Client: A glutamate stands out in this site on the LemA protein from Asanoa ferruginea, between an arginine and a stretch rich in leucine. We start from a 91-residue minibinder.

Target: MLALLGTVVGASVTLFADRVRARRDQNLRRHETLRNAYGTYLGALHTTSEELRAVSLGEHAADVSRQSAARTAFRSAKLNIHREQLVLLAPERAVLAGDEAFRTLRELRDVVAEGGDLQSVEYQQVLDRYQAALGTLRDVMRADLGSPALGHGVTF

Starting binder: MSEEVKKLFEKLRKDFKNLADAIVAYRKRKGKTDIIPKEDVEPYFDLFVQKNEIEEKLKASGDPNYAENLDELDRIIDEGADKLYERLKKL

Backbone model:
Amino acid sequence: MLALLGTVVGASVTLFADRVRARRDQNLRRHETLRNAYGTYLGALHTTSEELRAVSLGEHAADVSRQSAARTAFRSAKLNIHREQLVLLAPERAVLAGDEAFRTLRELRDVVAEGGDLQSVEYQQVLDRYQAALGTLRDVMRADLGSPALGHGVTF
Amino acid sequence: MSEEVKKLFEKLRKDFKNLADAIVAYRKRKGKTDIIPKEDVEPYFDLFVQKNEIEEKLKASGDPNYAENLDELDRIIDEGADKLYERLKKL
């Protein structure tokens, strides 16, 4: 009786410890997946914004219209695919903040396509809204990851 | 636009709508703060594979409207995503 009881208790403790360990390992994998998705999206936003800025300065092939160059710049980093990955991988607050950054950068694309540049009031206003949206997105992403911006030297 | 490309775009619109509906249903059932498990939306996850396959077919076709077809592909995805995000805001 006592030996059988001890075996049952011992097996139960081992099963519980294994379950706790498996849950922790799953949480670490989810955190890493989220961090990678966030980094990829921020990188795509950066690349897209820099390519749009280049188009606004006239830095595109002479045989490519400004409108086509702006649309190509917006497509080149696959930003729309990365926005959709956030929907699957991220909490809703990050999904919505990421959408705001996407939409304001798309507005910037349209302004650039119509001839806007750093001298245009509309370009400056949309750029300011994009930069504010990007700041909010970085703050949300940092909060989601629980990473102190100072302690790890990582800045989104 | 060729009939083959038109059918690919029609399929993409339908598949994206199905994905969006699954995401909204999940968020209604489970709440707004959780990561959606891949297995709950995996049948619809192929949408991004579909985009890549359509892009390859458009490139291989030699169609002089390649740039316009790429723009339409992105428009279908962007419009579907925009509608999804408006639905999520209202939950």
């Amino acid at each position: 009786m006592l030996a059988l009881l001890g075996t049952v208790v011992g097996a139960s403790v081992t099963l519980f410890a294994d379950r706790v360990r498996a849950r922790r390992d799953q949480n670490l994998r989810r955190h890493e997946t989220l961090r990678n998705a966030y980094g990829t999206y921020l990188g795509a936003l950066h690349t897209t914004s820099e390519e749009l800025r280049a188009v606004s300065l006239g830095e595109h092939a002479a045989d490519v219209s400004r409108q086509s160059a702006a649309r190509t710049a917006f497509r080149s980093a696959k930003l729309n695919i990365h926005r959709e990955q956030l929907v699957l991988l991220a909490p809703e607050r990050a999904v919505l903040a990421g959408d705001e950054a996407f939409r304001t950068l798309r507005e910037l694309r349209d302004v650039v396509a119509e001839g806007g540049d750093l001298q245009s009031v509309e370009y400056q206003q949309v750029l300011d809204r994009y930069q504010a949206a990007l700041g909010t997105l970085r703050d949300v992403m940092r909060a989601d990851l629980g990473s102190p911006a100072l302690g790890h030297g990582v800045t989104f | 636009m060729s009939e083959e490309v038109k059918k690919l775009f029609e399929k993409l619109r339908k598949d994206f709508k199905n994905l969006a509906d699954a995401i909204v249903a999940y968020r209604k059932r489970k709440g707004k703060t959780d990561i959606i498990p891949k297995e709950d939306v995996e049948p619809y996850f192929d949408l991004f594979v579909q985009k890549n396959e359509i892009e390859e077919k458009l490139k291989a076709s030699g169609d002089p409207n390649y740039a316009e077809n790429l723009d339409e592909l992105d428009r279908i995805i962007d419009e579907g995503a925009d509608k999804l995000y408006e639905r999520l805001k209202k939950l």

Consultant: That is the target's Glu84. All structures and outcomes here are computed, and none is measured. Each trial alters the parent, the best binder so far. Replaced residues are the binder's, and the partners they touch are the target's.

Client: What does p.Tyr85His do? On helix 4, the tyrosine hydrogen-bonds to the Arg83 backbone and rests against Arg83, Val87, Val95 and Asp99.

Consultant: It is expected to enhance affinity greatly, and it enters the parent. Histidine gives up Val95 and the backbone bond, keeps the other packing and hydrogen-bonds to Glu84. A smaller, polar ring probably suits these charged surroundings.

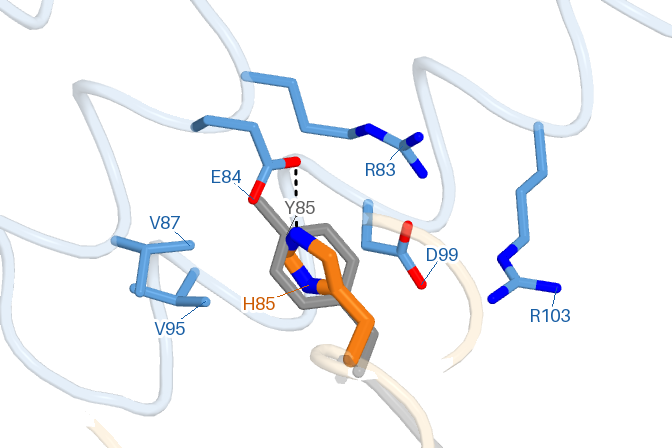
Here p.Tyr85His appears near Arg83, Glu84 and Asp99, with the old side chain gray, the new one orange and target residues blue. Dashes in these pictures mark polar contacts in a single prediction; the text counts only contacts that most of the models share.

Client: And p.Lys51Gln, where the helix 3 lysine leans on Ile81?

Consultant: The modelled interaction gets weaker, so lysine stays. Glutamine hardly reaches Ile81, perhaps lacking lysine's long hydrocarbon stem.

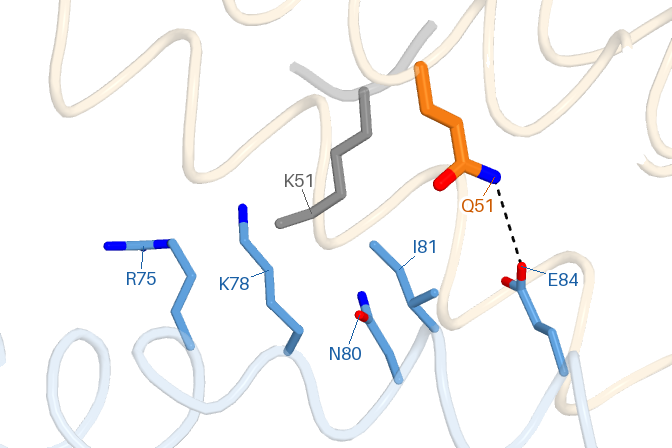
The site of p.Lys51Gln, with Asn80, Ile81 and Glu84.

Client: What about p.Phe45Leu with p.Glu86Met? The loop phenylalanine covers Gln85 and Leu88, and the helix 4 glutamate pairs with Arg103.

Consultant: Together they are expected to reduce affinity and are dropped. Leucine finds no lasting partner, and neutral methionine only grazes Arg103. Either lost packing or the lost salt bridge could be responsible.

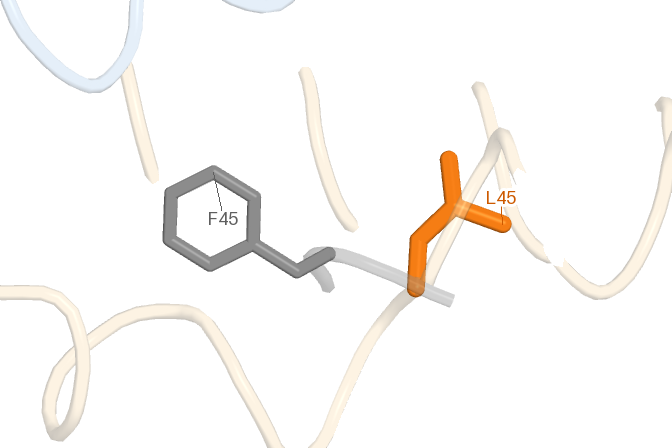
A view of p.Phe45Leu, the old binder laid onto the new pose, with no target residue near enough to draw.

Client: On helix 1, Ile23 touches Val87 and Leu88. How does p.Ile23Val fare?

Consultant: Predicted affinity is about the same, and isoleucine remains. The shorter valine still meets Val87 but not Leu88, a contact this position can apparently spare.

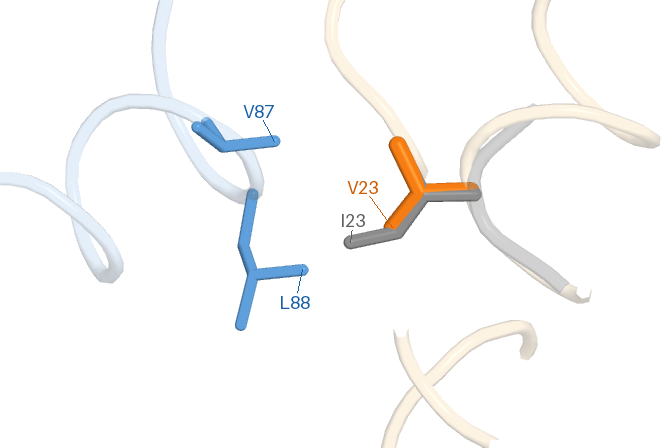
Val87 and Leu88 beside p.Ile23Val.

Client: Take p.Asp71Gln with p.Leu84Ser, both on helix 4. The aspartate forms a salt bridge with Arg75, while the leucine only brushes Glu84 and Val87.

Consultant: The modelled interaction gets much weaker, and neither is kept. Glutamine lies against Arg71 without the bridge, and serine has no stable target contact. Losing leucine might unsettle the binder's own packing, but the two effects cannot be separated.

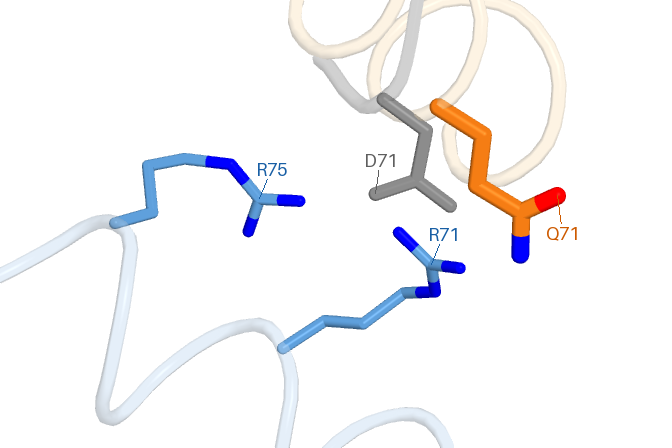
The replacement p.Asp71Gln, with Arg71 and Arg75.

Client: How about p.Val41Ala with p.Phe48Glu? The helix 2 valine touches Leu88, and the helix 3 phenylalanine touches Ile81.

Consultant: This pair is expected to enhance affinity, and both carry forward. Alanine still touches Leu88. Glutamate keeps Ile81 while adding a salt bridge to Lys78 and a hydrogen bond to Gln85, and the binder's Leu47 settles against Ile81 and Glu84. The charge pairing is a plausible reason, though neither replacement is tested alone.

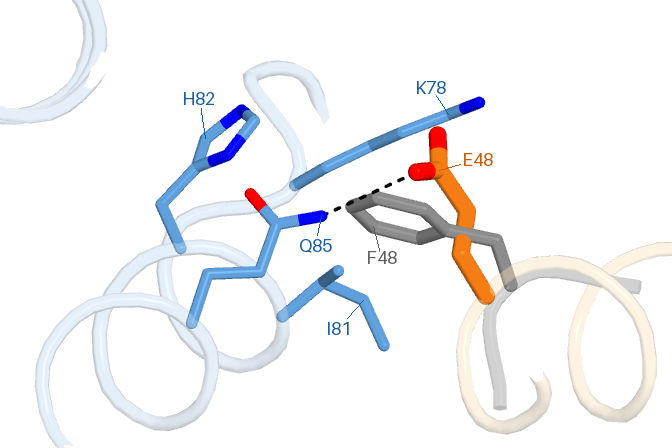
Lys78, Ile81 and Gln85 around p.Phe48Glu.

Client: In a loop, Ile36 rests on Leu88. What comes of p.Ile36Val?

Consultant: Little change in affinity is expected, so the parent stands. Valine preserves that contact, suggesting the extra carbon contributes little.

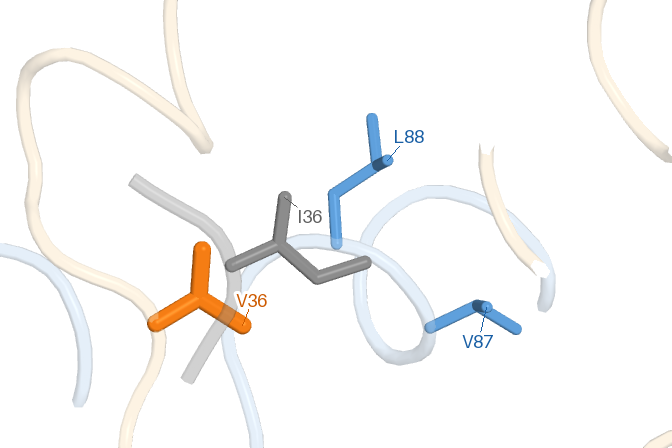
A close-up of p.Ile36Val with Val87 and Leu88.

Client: And p.Asp82Glu? This helix 4 aspartate lies near Asp99 and forms salt bridges with Arg83, Arg103 and Arg106.

Consultant: It is expected to reduce affinity sharply, so aspartate stays. Glutamate merely skims Arg103 and Arg106. All three bridges vanish, as does the one from the binder's Glu86 to Arg103. With charge unchanged, the likely problem is length: one more methylene misplaces the carboxylate.

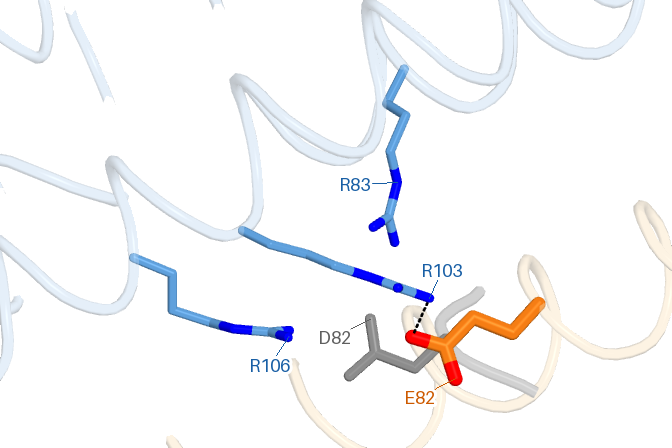
Arg83, Arg103 and Arg106 around p.Asp82Glu.

Client: Ala67, on helix 4, is scarcely in contact with Arg75. What does p.Ala67Leu bring?

Consultant: The modelled interaction holds about level, and alanine is retained. Leucine only grazes Ser68 and Arg75, probably too far out for its bulk to matter.

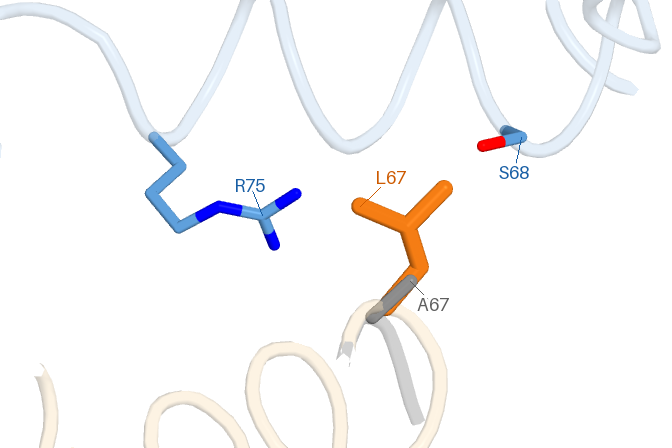
The replacement p.Ala67Leu, with Ser68 and Arg75.

Client: Along the same helix, Ala81 sits against Glu84. What about p.Ala81Met?

Consultant: The modelled interaction gets stronger, and methionine joins the parent. It spans Asn80, Arg83 and Glu84, its flexible chain presumably filling space along their side chains. Elsewhere some contacts go, but the binder's Tyr26 gains packing and a hydrogen bond to the backbone of Leu88, and its Ile35 a backbone hydrogen bond to Arg30.

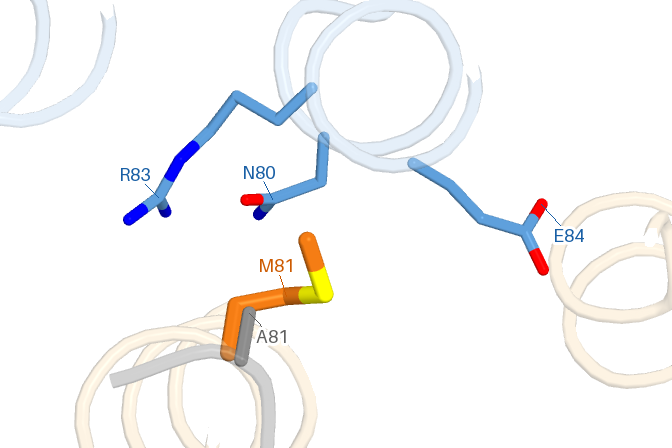
Asn80, Arg83 and Glu84 beside p.Ala81Met.

Client: Asp71 now lies against Arg71 and bridges to both it and Arg75. How does p.Asp71Glu compare?

Consultant: Predicted affinity barely moves, and aspartate stays. Glutamate touches Arg71 but forms neither bridge. These bridges therefore seem dispensable, which cautions against blaming the earlier glutamine pair's result on the lost bridge alone.

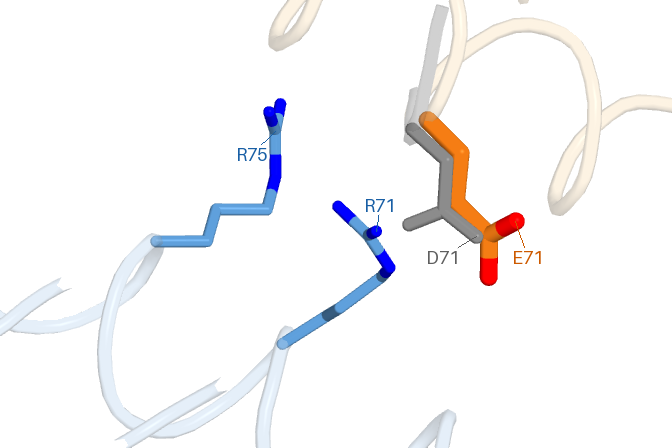
A view of p.Asp71Glu with Arg71 and Arg75.

Client: What of p.Leu47Tyr? The helix 3 leucine nestles against Asn80, Ile81 and Glu84, and its backbone hydrogen-bonds to Glu84.

Consultant: A large reduction in affinity is expected, so leucine remains. Tyrosine touches and hydrogen-bonds to Glu84 but loses the other two. The binder's Tyr26 lets go of Leu88, and its Ile35 loses the bond to Arg30, suggesting the larger ring shifts the fit.

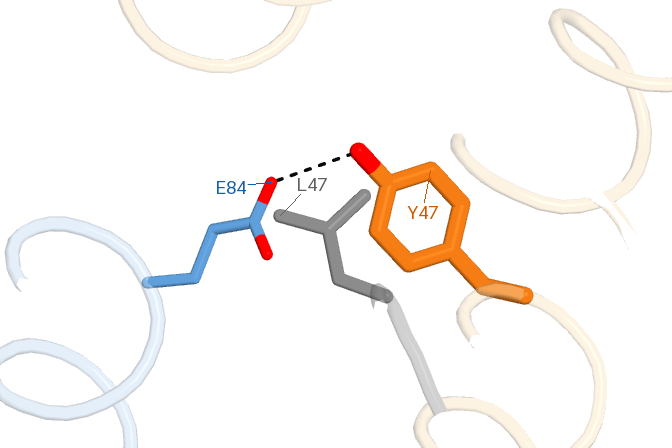
Glu84 beside p.Leu47Tyr, with the old binder laid onto the new pose.

Client: Ile23 currently touches Leu88. What happens with p.Ile23Pro?

Consultant: The modelled interaction gets far weaker, and proline is discarded. It still touches Leu88, but those same links from Tyr26 and Ile35 disappear. Since valine is tolerated, the likely cause is backbone distortion: proline cannot donate the hydrogen bond a helix needs.

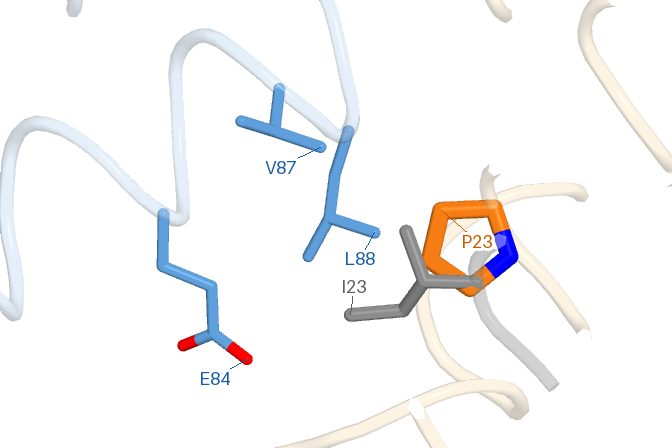
Glu84, Val87 and Leu88 near p.Ile23Pro.

Client: Arg27, on helix 1, hydrogen-bonds to the backbones of Val87 and Ala90. And p.Arg27Tyr?

Consultant: That is expected to reduce affinity, leaving arginine in place. Tyrosine lies against Val87 and Glu92 but makes neither bond. Packing apparently cannot replace arginine's ability to reach two carbonyls.

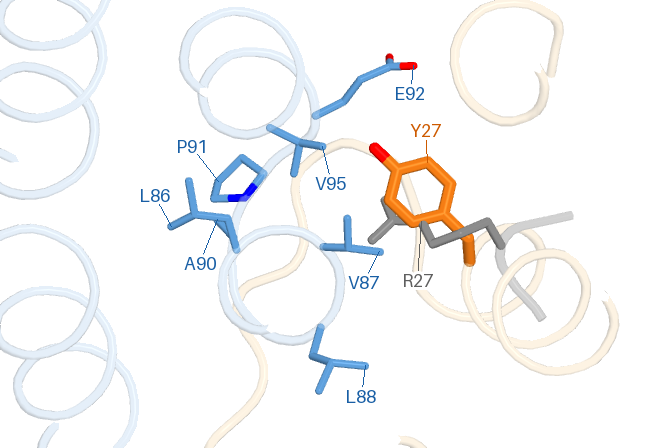
The site of p.Arg27Tyr, with Val87, Ala90 and Glu92.

Client: How does p.Ala41Lys do, where the alanine touches Leu88?

Consultant: Affinity is expected to fall steeply, so alanine stays. Lysine also touches Leu88, yet the binder's Tyr26 loses its hold there and its Ile35 loses the Arg30 bond. A long, charged chain may crowd a hydrophobic spot that accommodates valine or alanine.

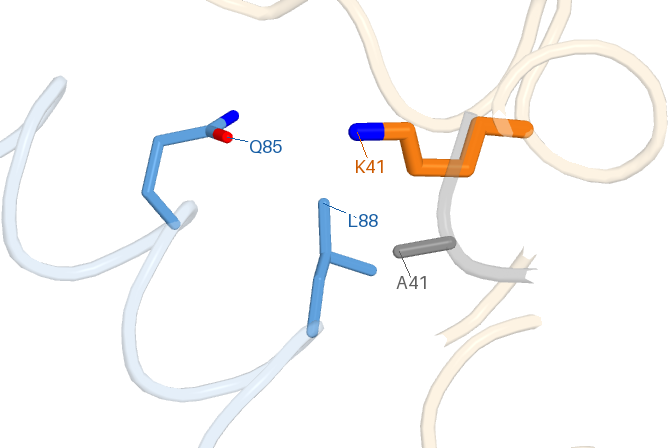
Gln85 and Leu88 near p.Ala41Lys, with the old binder laid onto the new pose.

Client: And p.Arg27His, at the arginine that bonds to the Val87 and Ala90 backbones?

Consultant: The modelled interaction gets much weaker, and arginine is kept. Histidine touches Val87 and retains that bond but misses Ala90, and the same Tyr26 and Ile35 links go. Both rings tried here lose Ala90, so reach and multiple hydrogen-bond donors probably matter.

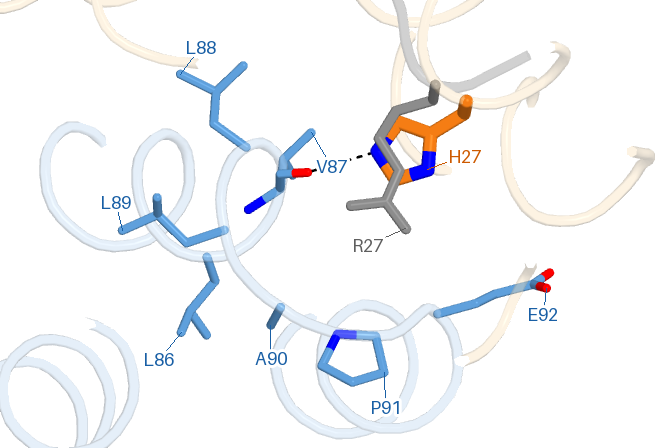
Val87, Leu88 and Ala90 around p.Arg27His.

Client: The loop residue Ile35 contacts Arg30, His31, Leu34 and Pro91, with its backbone bonded to Arg30. What does p.Ile35Trp do?

Consultant: It is expected to reduce affinity and is not adopted. Tryptophan keeps only the packing against Arg30 and Leu34. Its broad ring seems to fit this niche less well than a compact, branched chain.

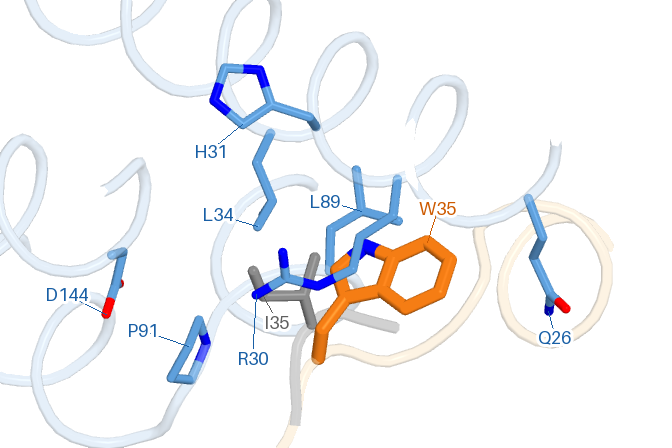
The replacement p.Ile35Trp among Arg30, His31, Leu34 and Pro91.

Client: Which design comes out best overall?

Consultant: The one carrying p.Val41Ala, p.Phe48Glu, p.Ala81Met and p.Tyr85His. Its interface is confidently modelled, and its predicted affinity is far above the starting binder's.

Final binder: MSEEVKKLFEKLRKDFKNLADAIVAYRKRKGKTDIIPKEDAEPYFDLEVQKNEIEEKLKASGDPNYAENLDELDRIIDEGMDKLHERLKKL

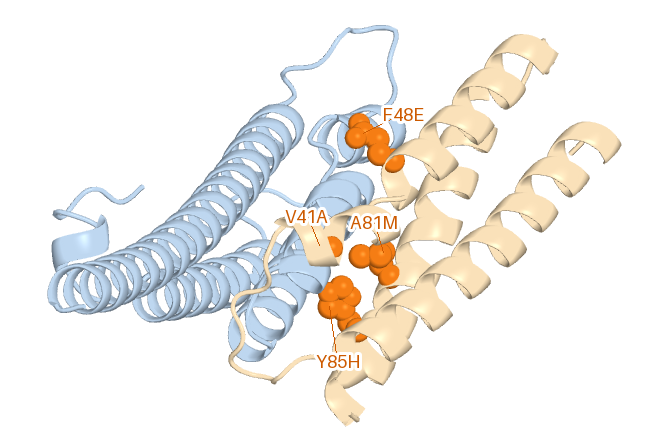
The whole final complex, with the target pale blue, the binder pale orange and side chains that differ from the start as orange spheres.

Client: So what does this target want from a binder?

Consultant: The predictions favor a short acid, the binder's Asp82, among the target's Arg83, Arg103 and Arg106. Around the target's Asn80 to Glu84, they favor leucine at binder position 47, methionine at 81 and histidine at 85. They also favor keeping the binder's Lys51 and Arg27, the latter for the target's Val87 and Ala90 backbones, and compact Ile35 near the target's Arg30.

The binder's Tyr26, Phe45 and small Ala41 cover the target's Leu88, while its Glu48 and Glu86 pair with the target's Lys78 and Arg103. Tyr26 is never replaced, and support for the others comes largely from paired replacements. Binder positions 36, 67 and 71 tolerate the single replacements tried.

The predictions argue against lengthening the acid at binder position 82, rings at 27, 35 or 47, lysine at 41 and proline at 23. Matching charge helps only when the side chain also fits.